Side-chain swaps in a nanobody against a thioredoxin family protein

The target was a thioredoxin family protein: MNVGIVFFGASWCRPCKAAWPLTQRMAEEFGVALDYVDVEYGDNRANDVTAIPTVRAYDEHGDMVAEIRGNVSQGQLDAFFGELS

The starting nanobody, numbered sequentially like the target: EVQLVESGGGLVQAGDSLRLSCTASGRIPRRAAMAWFRQAPGKEREFVSVIILKFNYTDYADSVRGRFSISADSAKNTVYLQMNSLKPEDTAVYYCAVGEIRGGKDPYEEDAYDHWGQGTQVTVSS

Folding the sequences together gives this model.
């Protein structure tokens, strides 16, 4: 399954600052595309985000197939990326 | 204009718990940050805790993490600070603050906040 990963955060979000480099390393390791979306700007994908940080995987049709909401640790990322294979 | 009134301060002994309340005179938007700051004698005012309802976001200063808990009741326009395991070092005037977080404002900094309460004194004796 071809997926794209989106990390939703904000510049002031201290947990996001910790989670972003972990997410970057995992995306690189699995060879998948990763975007950063700041929830304060007008990206439509952020419209229904209710926790930060949030990490989502979208398939080639734009459907969300996996999500970590609000608690993005290495263990959560391991499980999240494990679901994509 | 939003007015903020803190209550719940007092004199307690080390190890006690205390709950502070901050009630706003008008509706607080869900995007608003609601925060507690404190100022101890002879020190600069410092960040204690923040809540932002839109993002289910809470955070704490390291000195209070695990002991203090912030929550909000949006129906009552009220934010709470539950303070457990109080120490003499927690003695301070506690201030409630509200601000809309836009355009790179940092909710951990005082300048993000447009409205401030008058403060409530918390004194923790040893």
């Amino acid at each position: 399954m071809n997926v794209g990963i989106v990390f939703f955060g904000a510049s002031w979000c201290r947990p996001c600052k910790a989670a972003w480099p972990l997410t970057q390393r995992m995306a690189e390791e699995f060879g998948v595309a990763l975007d950063y979306v700041d929830v304060e700007y007008g990206d439509n994908r952020a419209n229904d985000v209710t926790a930060i940080p949030t990490v989502r995987a979208y398939d080639e049709h734009g459907d969300m197939v996996a999500e970590i909401r609000g608690n993005v640790s290495q263990g959560q990322l391991d499980a999240f990326f494990g679901e994509l294979s | 204009e939003v007015q903020l009134v803190e209550s719940g301060g007092g004199l307690v002994q080390a190890g006690d718990s205390l709950r502070l309340s901050c009630t706003a005179s008008g509706r607080i938007p869900r995007r608003a940050a609601m925060a507690w700051f404190r100022q101890a004698p002879g020190k600069e005012r410092e960040f204690v805790s923040v809540i932002i309802l839109k993002f289910n976001y809470t955070d704490y200063a390291d000195s209070v993490r695990g002991r203090f808990s912030i929550s909000a009741d949006s129906a009552k326009n009220t934010v709470y600070l539950q303070m457990n395991s109080l120490k003499p070092e927690d003695t301070a005037v506690y201030y409630c603050a509200v601000g809309e977080i836009r355009g790179g404002k940092d909710p951990y900094e005082e300048d993000a906040y447009d409205h401030w309460g008058q403060g409530t004194q918390v004194t923790v004796s040893s």

All structures, and all verdicts on whether a swap strengthened, weakened or preserved binding, were computed rather than measured.

The first candidate was G103P, at a CDR3 glycine that only grazed the target's Glu40. It gave a predicted gain in affinity and became the parent. Proline packed against the target's Glu40 and Tyr41, probably adding surface while stiffening the loop. The binder's Lys54 also gained a hydrogen bond to the target's Val49 backbone, though its Ile101 left target Trp12.

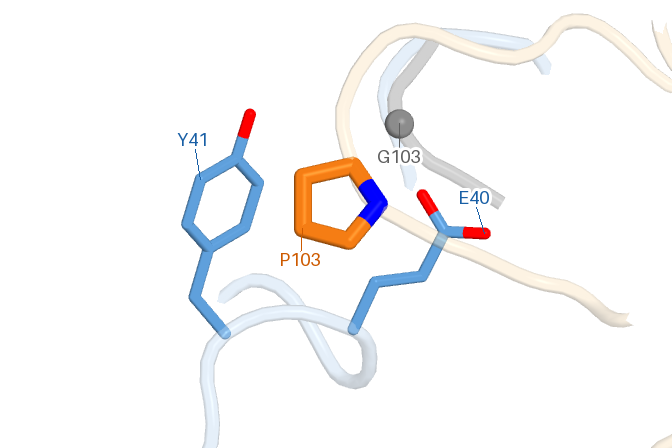
G103P beside the target's Glu40 and Tyr41, with the old side chain gray, the new one orange and target residues blue. These views use one predicted model apiece and draw its polar contacts as dashes; the text goes by what most predictions agree on, which may be fewer bonds.

Next came I28L, M34L and D106K. Neither CDR1 residue had steady target contact, and Asp106 in CDR3 brushed the target's Trp12. Predicted binding was enhanced, and all three were kept. The new side chains engaged no more than the old, but the binder's Arg31, Phe55 and Asn56 gained contacts while its Tyr108 lost some. The benefit may have been indirect.

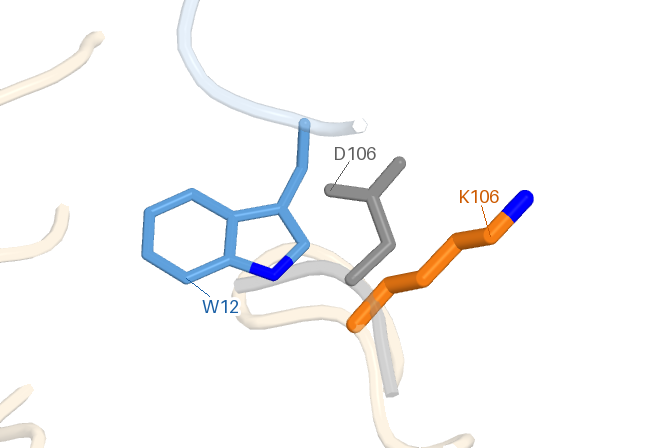
D106K with the target's Trp12.

I52M changed a CDR2 isoleucine that rested on the target's Trp12. The variant showed sharply reduced binding in the model and was dropped. Methionine still reached Trp12, so the contacts did not explain the loss. Perhaps a branched side chain fitted the indole better than a long, flexible one.

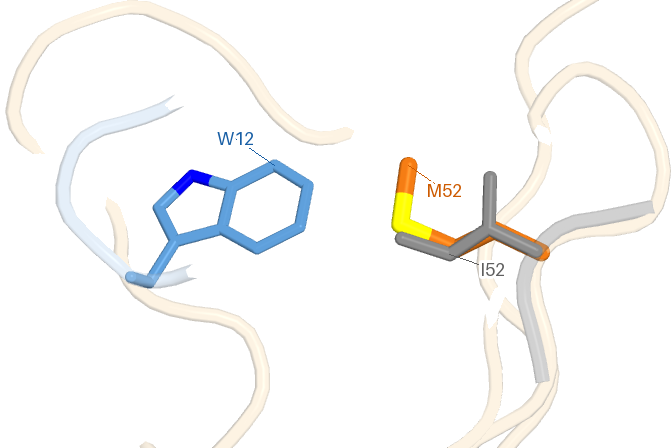
I52M with the target's Trp12.

R30S, N56D and D111S came together. Only Asn56, in CDR2, had steady contact, against the target's Ala51. The set likely favored complex formation and became the parent. Asp56 kept that packing and added a salt bridge to the target's Arg69, a plausible source of the gain, although the two serines could have contributed from a distance.

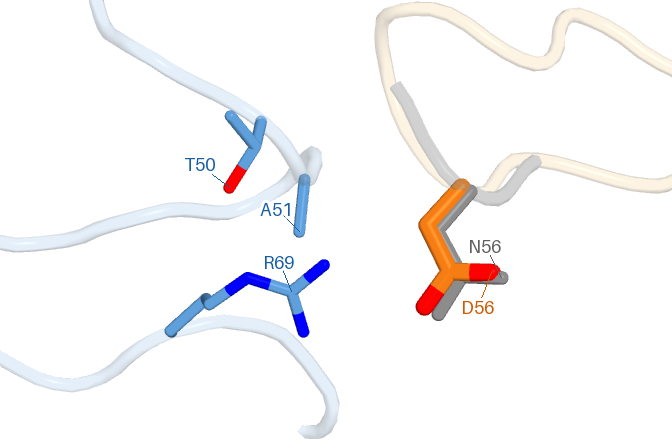
N56D with the target's Thr50, Ala51 and Arg69.

The next candidate combined Y57F, I101Y and R102G. Tyr57 in CDR2 packed on the target's Trp12, Cys13 and Ile52 and hydrogen-bonded to the Trp12 backbone. Ile101 leaned on target Glu40, which Arg102 skimmed. With these swaps, predicted affinity fell, and the parent stayed. Phe57 lost the hydrogen bond and traded target Ile52 for Pro15, while Tyr101 met Trp12. The binder's Arg31 and Lys54 lost hydrogen bonds to the target's backbone, which may have outweighed a new salt bridge from Arg31 to Glu40.

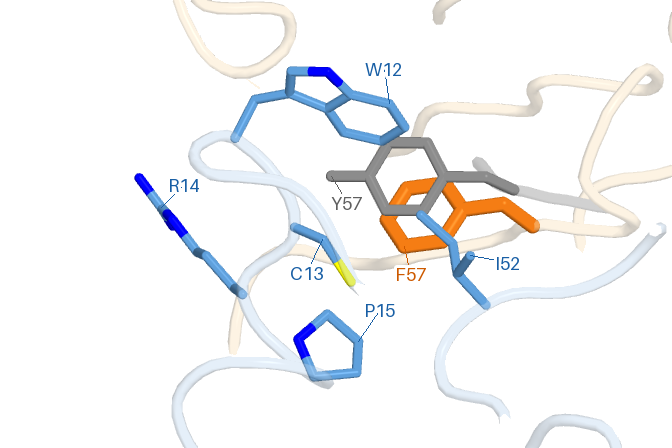
Y57F with the target's Trp12, Cys13, Arg14, Pro15 and Ile52.

S30R and D56N, both reversions, were paired with Y108R. Ser30 had no steady contact, Asp56 met the target's Ala51 and Arg69, and Tyr108 grazed its Trp12. The variant showed poorer predicted binding and was set aside. The salt bridge vanished, and Arg108 sat near the target's Arg14, so lost attraction and added repulsion could both have mattered.

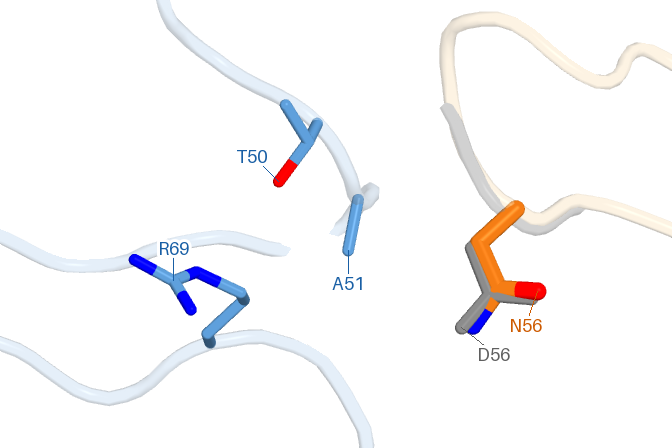
D56N with the target's Thr50, Ala51 and Arg69.

Then came A33L, L53P and Y108S. Ala33 and Leu53 had no steady hold on the target, and Tyr108 had only its light touch on target Trp12. The result was a computed gain in affinity, and this became the parent. None of the new residues made steady contact, leaving the gain unexplained, though better support for the loops was one possibility.

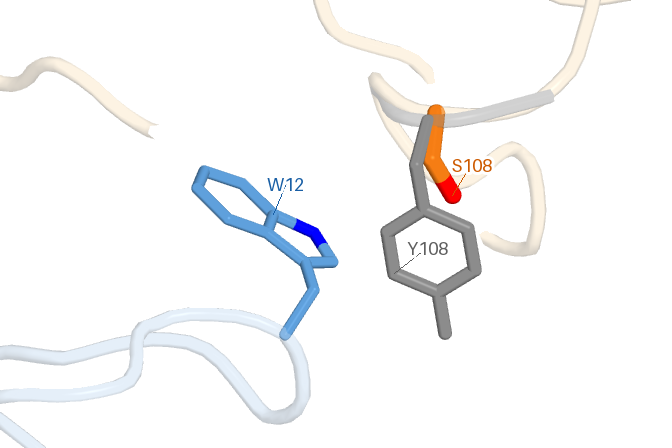
Y108S with the target's Trp12.

I52L and Y57W changed two CDR2 residues that both lay against the target's Trp12. Tyr57 also hydrogen-bonded to that residue's backbone and touched target Cys13 and Ile52. Modelled binding was enhanced, and both swaps carried forward. Leu52 stayed on Trp12, and Trp57 kept all three packing partners without the hydrogen bond. The binder's Ile101 moved from target Glu40 to Trp12 and Val39. A fuller hydrophobic fit seemed the likely reason, though neither swap was tested alone.

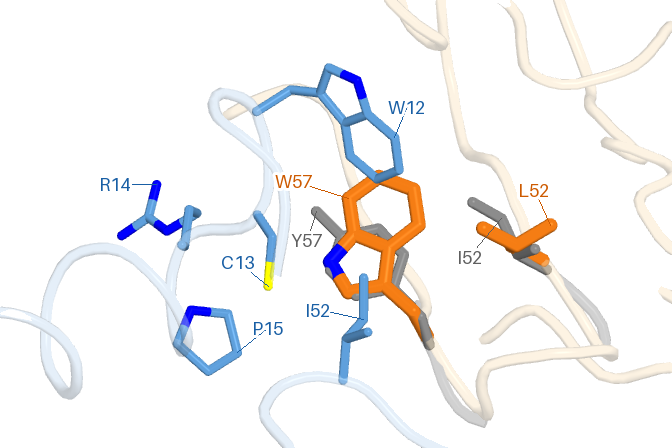
Y57W and I52L with the target's Trp12, Cys13, Arg14, Pro15 and Ile52.

D56E, R102L and P103E followed. Asp56 engaged the target's Ala51 and Arg69, Arg102 brushed its Glu40, and Pro103 packed on Glu40 and Tyr41. The variant showed reduced predicted binding and was not kept. Glu56 retained the salt bridge but left Ala51, and Glu103 held only Tyr41. The binder's Ile101 slipped from target Trp12 and Val39 back to Glu40. Lost packing probably hurt, as might an acid placed near Glu40.

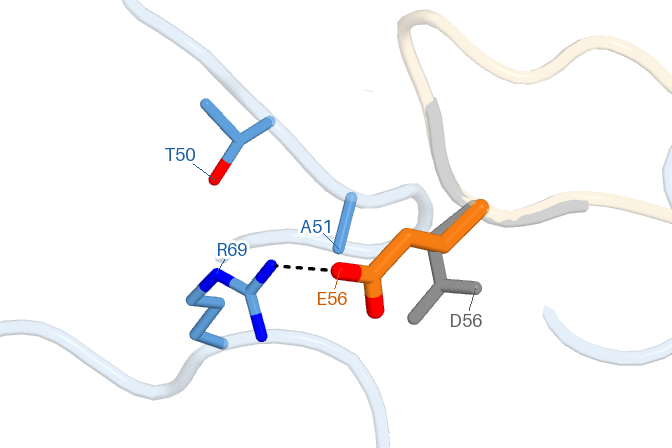
D56E with the target's Thr50, Ala51 and Arg69.

Another candidate carried L52W, D59H and I101L. Leu52 packed on the target's Trp12, Asp59 lightly touched its Trp12 and Arg14, and Ile101 sat on Trp12 and Val39. The combination was predicted to strongly disfavor complex formation and was discarded. No reliable binding arrangement emerged, so there were no new contacts to read. Crowding around Trp12 was a reasonable guess.

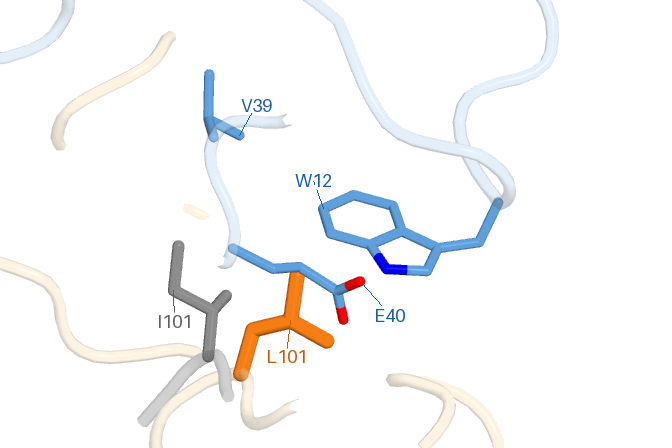
I101L laid onto the parent's pose, with the target's Trp12, Val39 and Glu40.

W57F and P103A replaced the tryptophan lying on the target's Trp12, Cys13 and Ile52 and the proline on its Glu40 and Tyr41. Predicted affinity fell, and the parent stood. Phe57 reached the same partners with a smaller ring, while Ala103 lost Glu40. Less buried surface or a looser CDR3 could have been responsible.

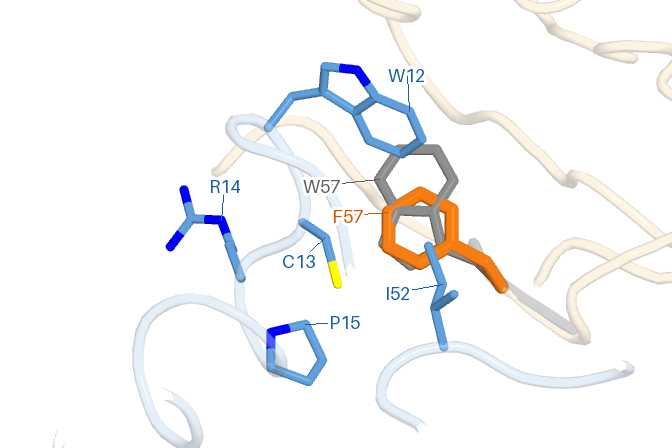
W57F with the target's Trp12, Cys13, Arg14, Pro15 and Ile52.

F55D, D59E and R102V were tried next. Phe55 in CDR2 packed on the target's Val39, Val49, Ala51 and Ile52, and shared a backbone-to-backbone hydrogen bond with that isoleucine. Asp59 and Arg102 had only glancing contacts. The variant showed far poorer predicted binding and was dropped. The model could not place it with confidence. A charge in that hydrophobic patch was the main suspect, though it was not isolated.

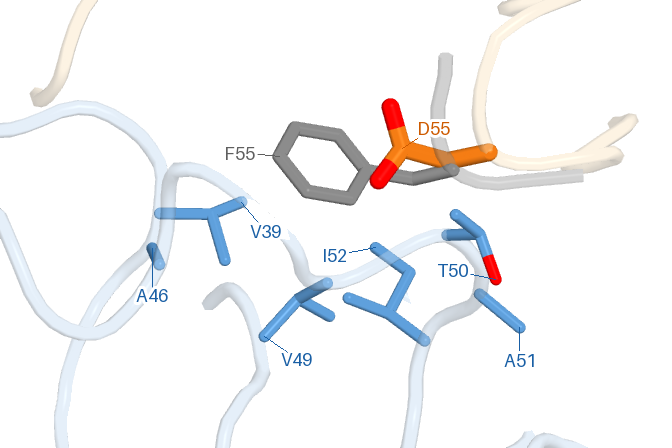
F55D laid onto the parent's pose, with the target's Val39, Ala46, Val49, Thr50, Ala51 and Ile52.

R102I, on its own, replaced the arginine that skimmed the target's Glu40. It gave essentially no change in computed affinity, so the parent remained. Isoleucine touched Glu40 just as lightly, suggesting that the positive charge had contributed little.

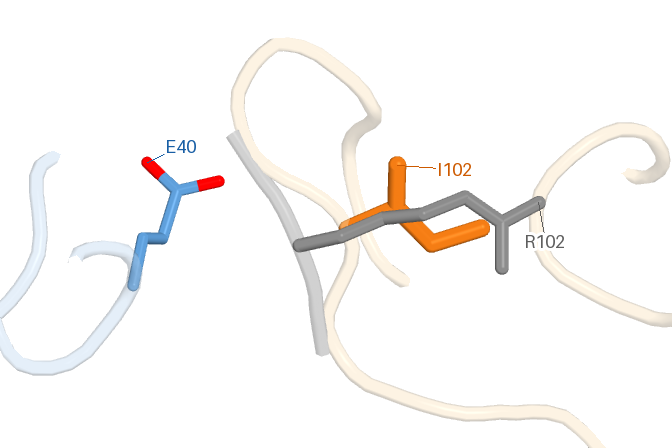
R102I with the target's Glu40.

F55M and P107A altered the phenylalanine on the target's Val39, Val49, Ala51 and Ile52, and a CDR3 proline resting on its Trp12. Predicted binding was severely impaired, and the pair was rejected. No dependable model of the complex resulted. Methionine may have been a poor substitute for a flat ring, or alanine may have loosened the loop at Trp12.

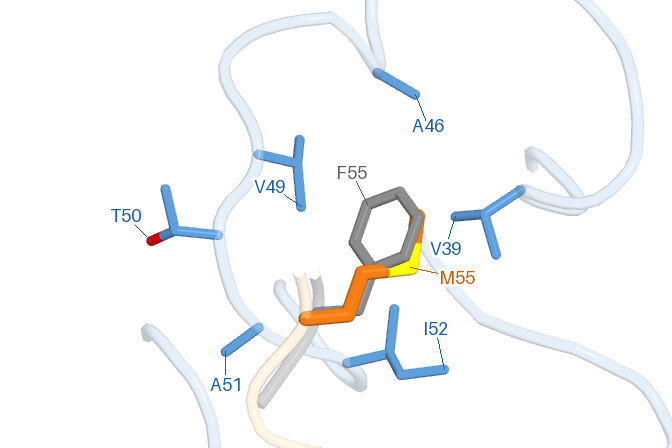
F55M laid onto the parent's pose, with the target's Val39, Ala46, Val49, Thr50, Ala51 and Ile52.

I101Y, this time alone, replaced the isoleucine against the target's Trp12 and Val39. The variant showed greatly reduced binding in the prediction and was dropped. Its placement on the target was uncertain. Tyrosine was probably too bulky here, although it had found room in an earlier, also weakened, candidate with different neighbors.

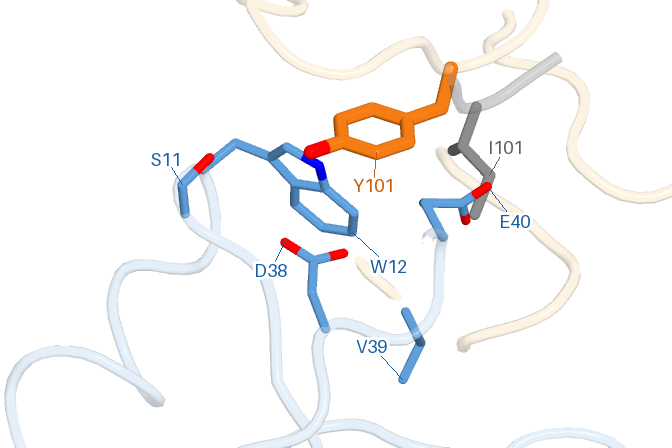
I101Y laid onto the parent's pose, with the target's Ser11, Trp12, Asp38, Val39 and Glu40.

R102G, G104S and K105Y changed three CDR3 residues that each grazed the target's Glu40. They likely left complex formation about unaffected and were not adopted. Gly102 and Tyr105 still brushed Glu40, while Ser104 had no steady contact. The binder's Lys106 gained packing on target Trp12 as its Pro103 lost Glu40, changes that perhaps canceled out.

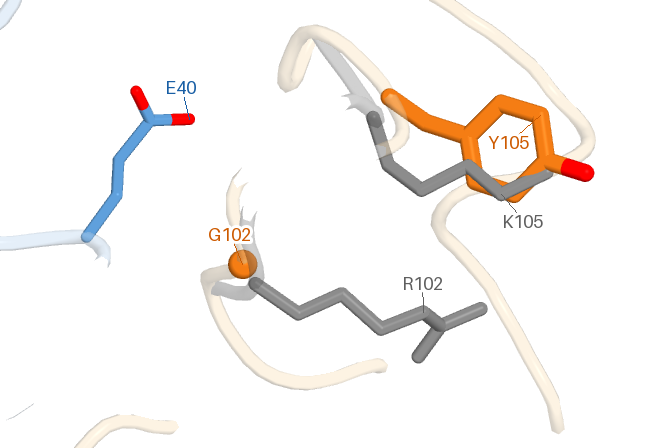
K105Y and R102G with the target's Glu40.

The best design was therefore the parent established by I52L and Y57W, which also carried I28L, R30S, A33L, M34L, L53P, N56D, G103P, D106K, Y108S and D111S. It had a confidently modelled interface and was predicted to bind far better than the start.

Its sequence: EVQLVESGGGLVQAGDSLRLSCTASGRLPSRALLAWFRQAPGKEREFVSVILPKFDWTDYADSVRGRFSISADSAKNTVYLQMNSLKPEDTAVYYCAVGEIRPGKKPSEESAYDHWGQGTQVTVSS

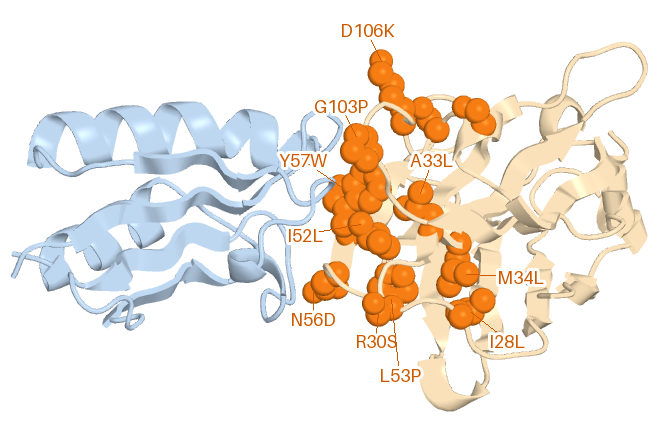
The final complex, with the target pale blue, the binder pale orange and side chains that differ from the start as orange spheres.

Overall, the predictions favored hydrophobic cover for the target's Trp12, supplied by the binder's Leu52, Trp57, Ile101 and Pro107, along with the Phe55 ring on the target's Val39, Val49, Ala51 and Ile52. Around that core, they favored a short acid at binder position 56 facing target Arg69, and proline at 103 against target Glu40 and Tyr41. The binder's Arg31 and Lys54 added hydrogen bonds to the target's backbone, while its position 102 looked tolerant.

The clearest swaps to avoid were methionine at binder position 52 and tyrosine at 101, each predicted to be very costly alone. On the weaker evidence of combined swaps, the predictions also argued against replacing the binder's Phe55 or Pro107, putting phenylalanine at 57, or adding positive charge near the target's Arg14.